# Shaping a minibinder against UPF0235 protein FJM51_12160

The starting design is a helical minibinder of 79 residues that rests its first two helices against FJM51_12160, a UPF0235 protein from Paracoccaceae.

Target sequence: MARQPPAPTAPRPWKEVPGGVELAVRLTPRGGRAAIDGLAEAGGQPVLRVRVSAPPVEGAANAALIACLSDLLGLPRSAITLLAGERARVKRLRLLAPGIAERLEAIAAGL

Starting binder sequence: MSKREILREVAIELPEQVKALGDDFTVDQFVRSAHEFLGEHGITNVNEKAARKYYYIIKNKDKSKYKYILENPEILIKQ

Folding the sequences together gives this model.
Amino acid sequence: MARQPPAPTAPRPWKEVPGGVELAVRLTPRGGRAAIDGLAEAGGQPVLRVRVSAPPVEGAANAALIACLSDLLGLPRSAITLLAGERARVKRLRLLAPGIAERLEAIAAGL
Amino acid sequence: MSKREILREVAIELPEQVKALGDDFTVDQFVRSAHEFLGEHGITNVNEKAARKYYYIIKNKDKSKYKYILENPEILIKQ
Repeated sequence: MARQPPAPTAPRPWKEVPGGVELAVRLTPRGGRAAIDGLAEAGGQPVLRVRVSAPPVEGAANAALIACLSDLLGLPRSAITLLAGERARVKRLRLLAPGIAERLEAIAAGL
Repeated sequence: MSKREILREVAIELPEQVKALGDDFTVDQFVRSAHEFLGEHGITNVNEKAARKYYYIIKNKDKSKYKYILENPEILIKQ
């Protein structure tokens, strides 16, 4: 079995909650083709970098983020809820799906 | 983007970071994030004392002071 480092050396931009995760993202609108770009920090806290092609109009960028995560993670859009950051680039979302933390780990490992 | 627009954007962004990043997001990290965001736009004269006060306004959910800062985001830089 793979050895993992201690939890304090690999903080994640998500935390497990009942039924899924809460995920912190930093969204880049007008960033070209929708993608997860990697891990970053906001003031030292981990965030997942996501870019979308939508303009920086709040509703359009938020909808594109949800669509991007839906497509990339294989979730229906109804499983994705914006919890905070409606008008900001740093956002928190709830993703409700079995095994979503493992999917996010696999994506982070491939970055 | 004008300086005023940049200041308004950071004043909106920082409270959302507190909400998004949760209880582990410290006042020092909040001030660092203010420097990072404003620095991306060439603004380096961050009023750190005002930024620290803003963090606690957000954490204490003081809606009237929060609204005041959103309407007067220049308070976040040195006058």

Binder helix 1 lies along the target's loop from Gly85 to Arg89 and the strand that follows. Helix 2 and the loop before it meet the target's turn around Gly43 and Gln45, while binder Glu40 forms a salt bridge with target Arg89.

All structures and binding effects here are computed, and none has been tested by experiment. Each trial makes several substitutions in the running best and is compared with it.

## Helix 2 and the glycine turn

Trial 1 makes E9R/R32Y/S33G. Binder Glu9 has no steady contact, Arg32 hydrogen bonds to the backbone of target Gly43, and Ser33 grazes that glycine. The variant underperforms badly in silico, and no reliable binding pose emerges. Tyrosine may be unable to reproduce the arginine's bond, and glycine tends to destabilize a helix.

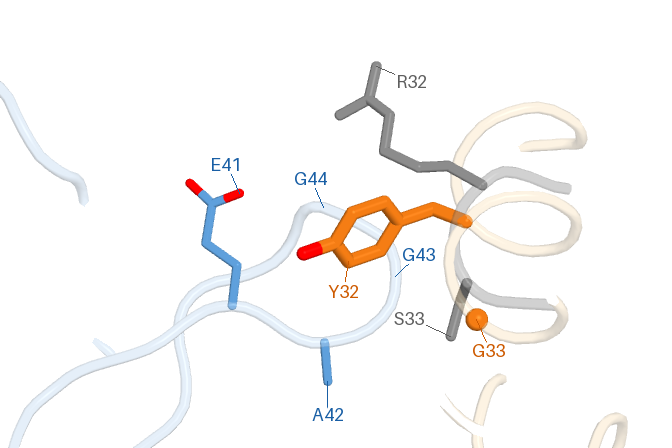
R32Y and S33G near target Glu41 to Gly44, with old side chains gray, new ones orange and target residues blue. In every panel, a dashed line is a polar contact in that particular model; only those that persist from model to model count as bonds in the text.

Trial 2 makes Q17E/Q29N/S33L/F37Q. Binder Gln17 rests on target Val90, Gln29 touches target Gly43 and hydrogen bonds to Gln45, Ser33 grazes the turn, and Phe37 lies against target Arg89. The combination is predicted to strengthen binding greatly and becomes the running best.

Binder Glu17 now hydrogen bonds to the backbone of target Arg89 and Val90. Asn29 keeps the bond to target Gln45 and adds one to the Gly43 backbone, Leu33 covers target Ala42 and Gly43, and Gln37 makes no steady contact. Glycine leaves the backbone accessible to both polar and nonpolar partners, so a closer fit at the turn probably helps, although no substitution can be credited alone.

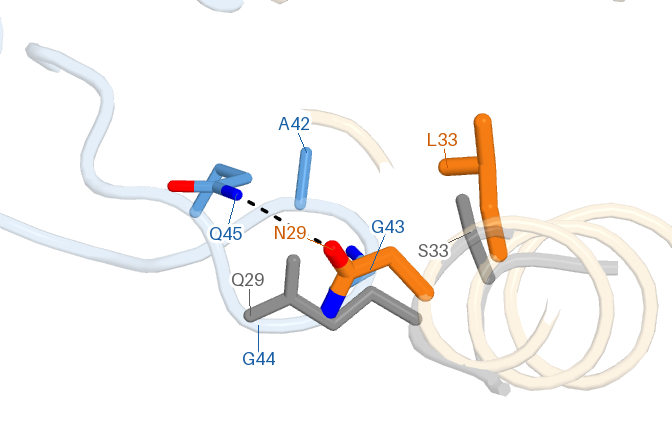
Q29N and S33L beside target Ala42, Gly43, Gly44 and Gln45.

## Helix 1 and the arginine-rich loop

Trial 3 makes I12V/E17D/K19N/E40Y. Binder Ile12 brushes target Arg87, Glu17 bonds to the target backbone, Lys19 touches target Ala84, and Glu40 pairs with target Arg26 and Arg89. Predicted binding weakens sharply, and the binder cannot be placed with confidence. Aspartate may be too short to reach the backbone, and tyrosine cannot form salt bridges.

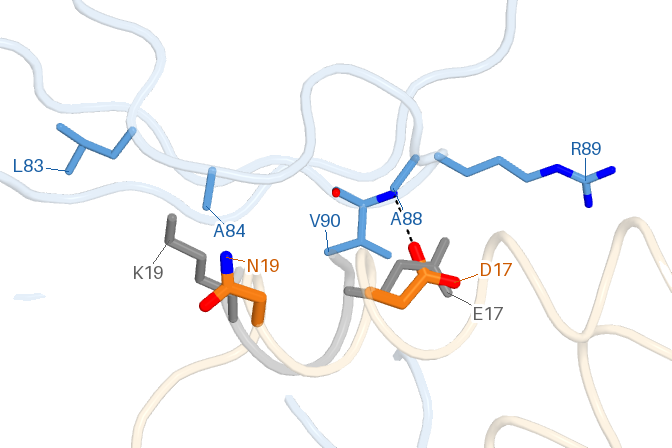
E17D and K19N with target Leu83, Ala84, Ala88, Arg89 and Val90.

Trial 4 makes E16R/L33Y/E36Q. Binder Glu16 hydrogen bonds to the backbone of target Glu86 and Arg87, Leu33 covers the turn, and Glu36 bonds to the backbone of target Gly43. The result underperforms by a wide margin in silico. Tyr33 and Gln36 retain their predecessors' contacts, but Arg16 loses the backbone bonds and brings a positive charge close to target Arg87, making it the likeliest cause.

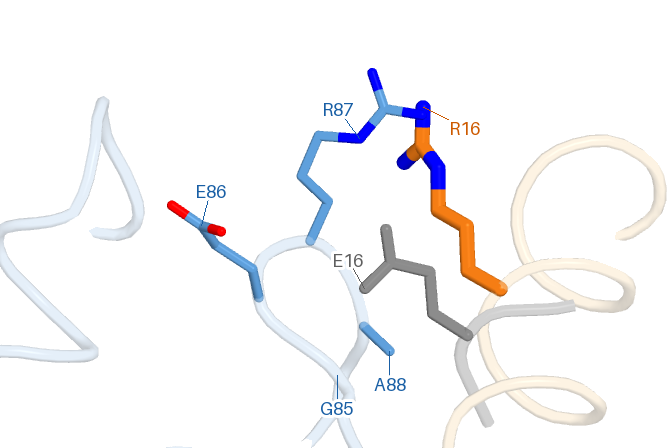
E16R beside target Gly85, Glu86, Arg87 and Ala88.

Trial 5 makes E16F/E17A/A20Q/E36L. All three binder glutamates hydrogen bond to the target backbone, and Ala20 nestles against target Ala84, Val90 and Lys91. The set is predicted to weaken binding severely and yields no dependable pose. Nonpolar side chains cannot replace those bonds, and glutamine may crowd the space that alanine fills.

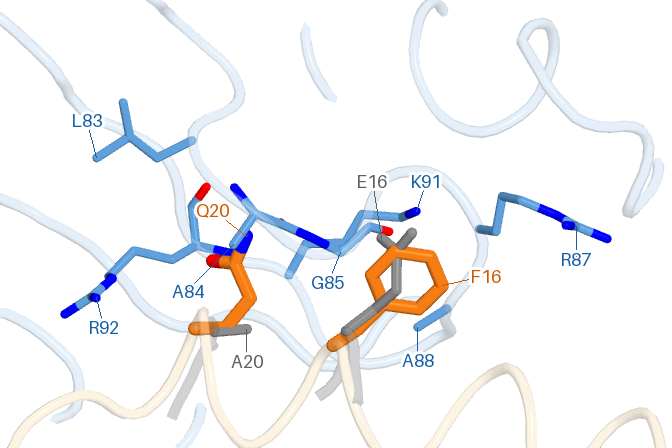
A20Q and E16F, overlaid on the earlier design's pose, near target Ala84, Gly85, Arg87, Ala88 and Lys91.

## The connecting loop and helix 2

Trial 6 makes D24E/F25V/Y54F. Binder Asp24 skims target Gln45, Phe25 rests on target Gly43 and Gln45, and Tyr54 has no steady contact. Predicted binding is essentially unchanged, so the running best stays. Glu24 and Val25 only graze target Gln45, but binder Leu21 and Asn29 now settle against it, perhaps compensating for the lost ring.

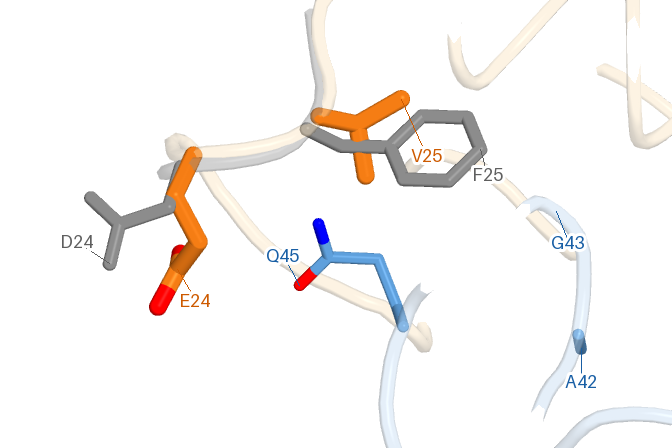
F25V and D24E near target Ala42, Gly43 and Gln45.

Trial 7 makes I12Q/N29T/E40D. Binder Ile12 lightly touches target Arg87, Asn29 bonds to target Gly43 and Gln45, and Glu40 bridges target Arg26 and Arg89. This design falls far behind in silico. Gln12 has no steady contact, Thr29 loses the hydrogen bonds, and Asp40 pairs only with target Arg89. Retaining polarity or charge seems insufficient when the side chain's reach changes.

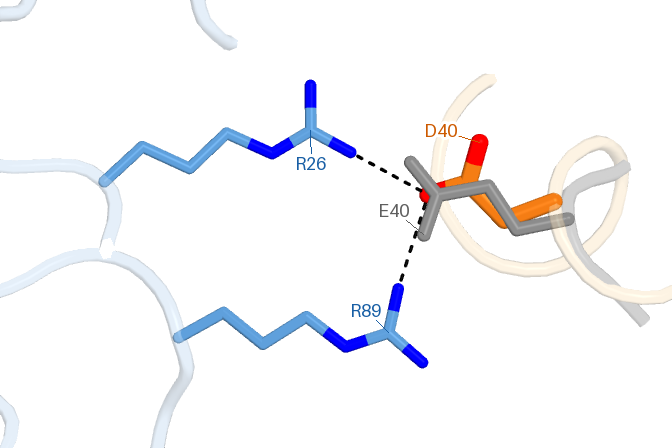
E40D with target Arg26 and Arg89.

## The strand edge and the turn

Trial 8 makes K19R/A20E/E48T. Binder Lys19 and Ala20 both touch target Ala84, Ala20 also meets target Val90 and Lys91, and Glu48 has no steady contact. Binding is predicted to be much weaker, with no trustworthy pose. Despite the basic target residues nearby, glutamate may be too large for position 20.

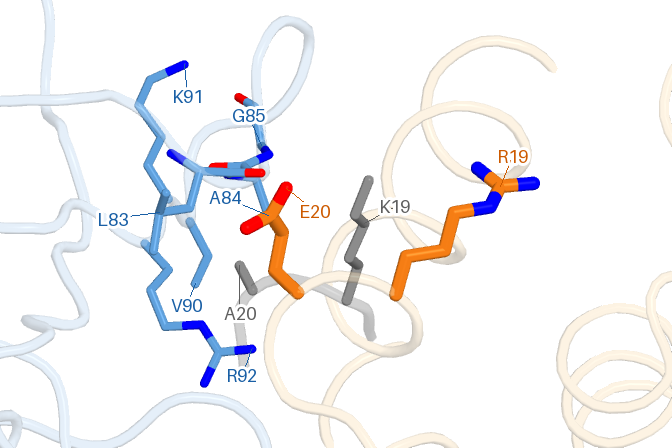
A20E and K19R, overlaid on the earlier design's pose, near target Ala84, Val90, Lys91 and Arg92.

Trial 9 makes K19R/N29D/R32Y. Binder Lys19 contacts target Ala84, Asn29 bonds to the turn, and Arg32 lies across target Gly43 and Gly44. The variant underperforms heavily in silico, and its placement is uncertain. Aspartate resembles asparagine in shape but lacks the amide donor, which the turn may need.

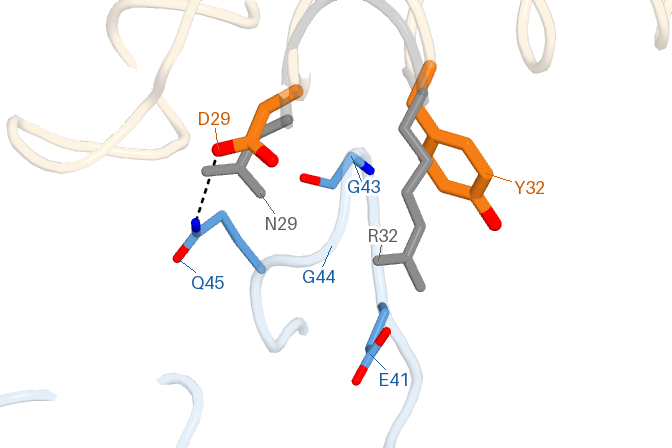
R32Y and N29D near target Glu41, Gly43, Gly44 and Gln45.

Trial 10 makes K19R/A20S/R32Y/L33M. Binder Lys19 and Ala20 sit against target Ala84, while Arg32 and Leu33 cover the turn. The computed result is a large loss in binding. Ser20 hydrogen bonds to the backbone of target Val90 and Met33 keeps leucine's contacts, but Arg19 only skims the surface and Tyr32 loses target Gly44. Binder Glu16 also loses its bond to target Glu86. A small shift of helix 1 might outweigh the serine's new bond, though the contacts single out no cause.

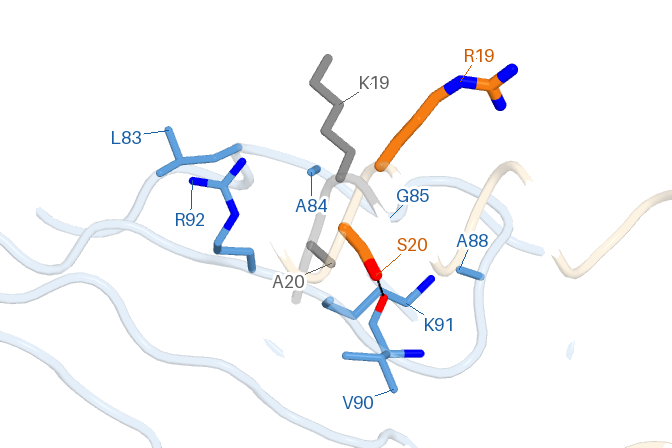
A20S and K19R near target Ala84, Gly85, Val90, Lys91 and Arg92.

## Around target Arg87 and Arg89

Trial 11 makes E16Q/H41Y/Y66L. Binder Glu16 bonds to the backbone of target Glu86 and Arg87, His41 grazes target Arg89, and Tyr66 has no steady contact. The variant outperforms in silico and is carried forward as the running best.

Gln16 preserves the backbone bonds, Tyr41 hydrogen bonds to target Arg89, and Leu66 still lacks a steady contact. Target Arg87 gains a salt bridge with binder Glu9 and closer packing with Ile12, although it also approaches the like charge of binder Arg8. An amide can both donate and accept hydrogen bonds, which may suit this loop, but the tyrosine could equally account for the gain.

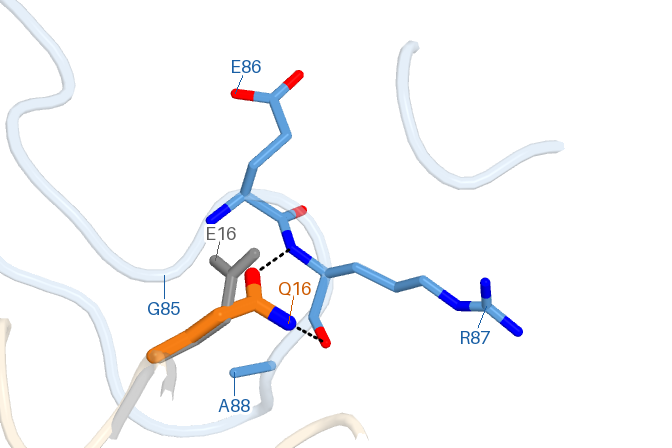
E16Q beside target Gly85, Glu86, Arg87 and Ala88.

Trial 12 makes E13D/Q16E/A34M. Binder Glu13 touches target Ala88 and pairs with Arg89, Gln16 bonds to the loop backbone, and Ala34 has no steady contact. Together they are predicted to weaken binding considerably. Asp13 pairs with target Arg87 instead, Glu16 bonds only to target Gly85, and binder Glu17 loses its bond to the Arg89 backbone. Because Glu16 served in earlier designs, the shorter Asp13 may be what disturbs the network, though an indirect effect of Met34 remains possible.

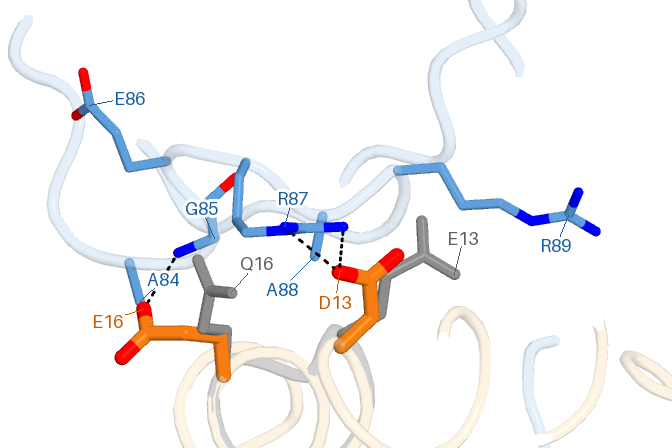
Q16E and E13D along target Ala84 to Arg89.

## Both helices around target Val90

Trial 13 makes E17Q/E36R/E40D. Binder Glu17 bonds to the backbone of target Arg89 and Val90, Glu36 bonds to target Gly43, and Glu40 pairs with target Arg26 and Arg89. The variant underperforms greatly in silico and finds no convincing pose. Gln17 was compatible with a pose in the starting design, so the combined loss of negative charge and reach, facing a basic surface, is a likelier explanation than that substitution alone.

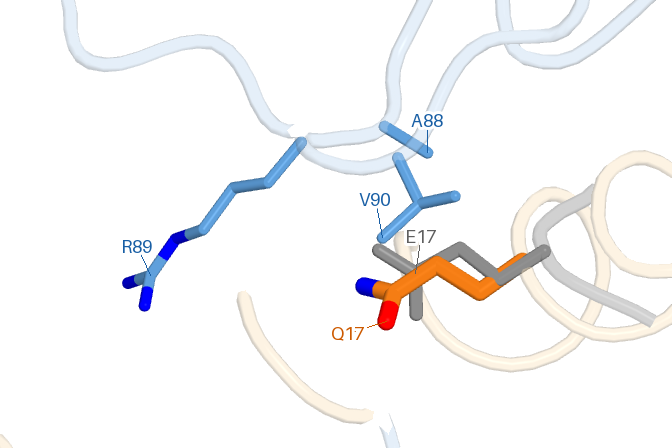
E17Q with target Ala88, Arg89 and Val90.

Trial 14 makes E9S/E17N/L21P/N29M. Binder Glu9 pairs with target Arg87, Glu17 and Asn29 bond to the target backbone, and Leu21 lies against target Ala42 and Val90. Predicted binding drops steeply, leaving the pose unresolved. Polar anchors are altered on both helices, and proline may distort helix 1.

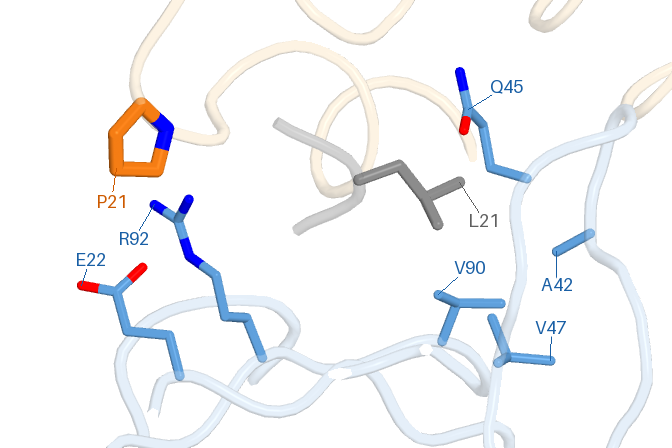
L21P, overlaid on the earlier design's pose, near target Ala42, Gln45, Val47, Val90 and Arg92.

Trial 15 makes E17R/L21T/L33N/E40D. Binder Glu17 and Glu40 both engage target Arg89, while Leu21 and Leu33 share target Ala42. The design fares far worse in silico, without a credible pose. Arginine cannot accept the hydrogen bonds that glutamate does and may be repelled here, while replacing the leucines probably thins the nonpolar contact.

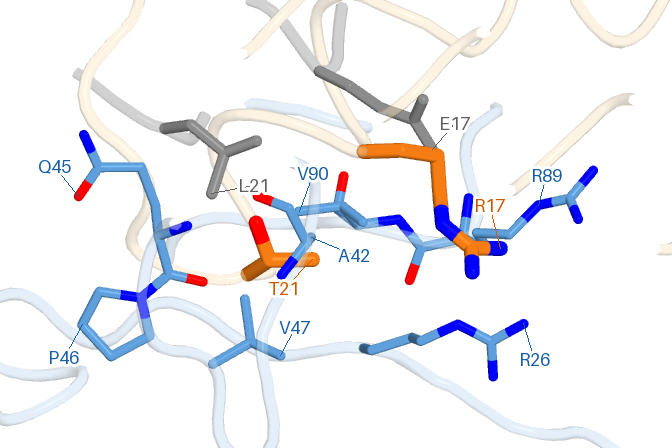
E17R and L21T, overlaid on the earlier design's pose, near target Arg26, Ala42, Val47, Arg89 and Val90.

Trial 16 makes E17D/D24E/R32K. Binder Glu17 bonds to the backbone of target Arg89 and Val90, Asp24 skims target Gln45, and Arg32 covers target Gly43 and Gly44. Binding is predicted to weaken greatly, and no pose is well supported, although every charge is preserved. D24E was tolerated in trial 6, so suspicion falls on the shortened Asp17, also present in trial 3, or on the loss of arginine's flat guanidinium group.

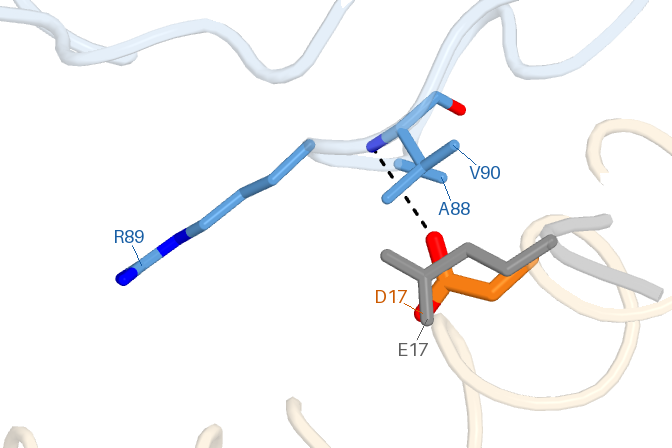
E17D with target Ala88, Arg89 and Val90.

## What the target wants from a binder

The best design overall comes from trial 11 and carries E16Q/Q17E/Q29N/S33L/F37Q/H41Y/Y66L. It far outperforms the starting design in silico, and its interface is modeled with confidence.

Final binder sequence: MSKREILREVAIELPQEVKALGDDFTVDNFVRLAHEQLGEYGITNVNEKAARKYYYIIKNKDKSKLKYILENPEILIKQ

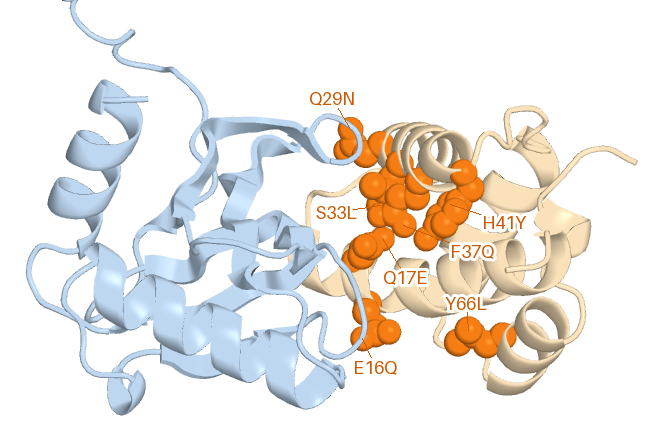
The final complex, with the target pale blue, the binder pale orange and side chains that differ from the start as orange spheres.

The predictions favor a binder that hydrogen bonds to the target's exposed backbone and meets its arginines with acids of sufficient length. On binder helix 1, this means glutamine at 16 and glutamate at 17 for the backbone bonds, with glutamates at 9 and 13 for target Arg87 and Arg89. A small alanine at binder position 20 and leucine at 21 supply the packing around target Val90.

On binder helix 2, the predictions favor Asn29 and Glu36 bonding to the glycine turn, with Arg32 and Leu33 covering it. Glu40 spans target Arg26 and Arg89, and Tyr41 adds a hydrogen bond to the latter. Binder positions 24, 25 and 54 appear more forgiving.

The models argue against shortening binder glutamates 13, 17 or 40, placing arginine at 16, 17 or 36, enlarging Ala20, replacing Lys19 or Arg32, and putting glycine or proline into the contact helices. Because the substitutions come in groups, these preferences are inferences from combinations.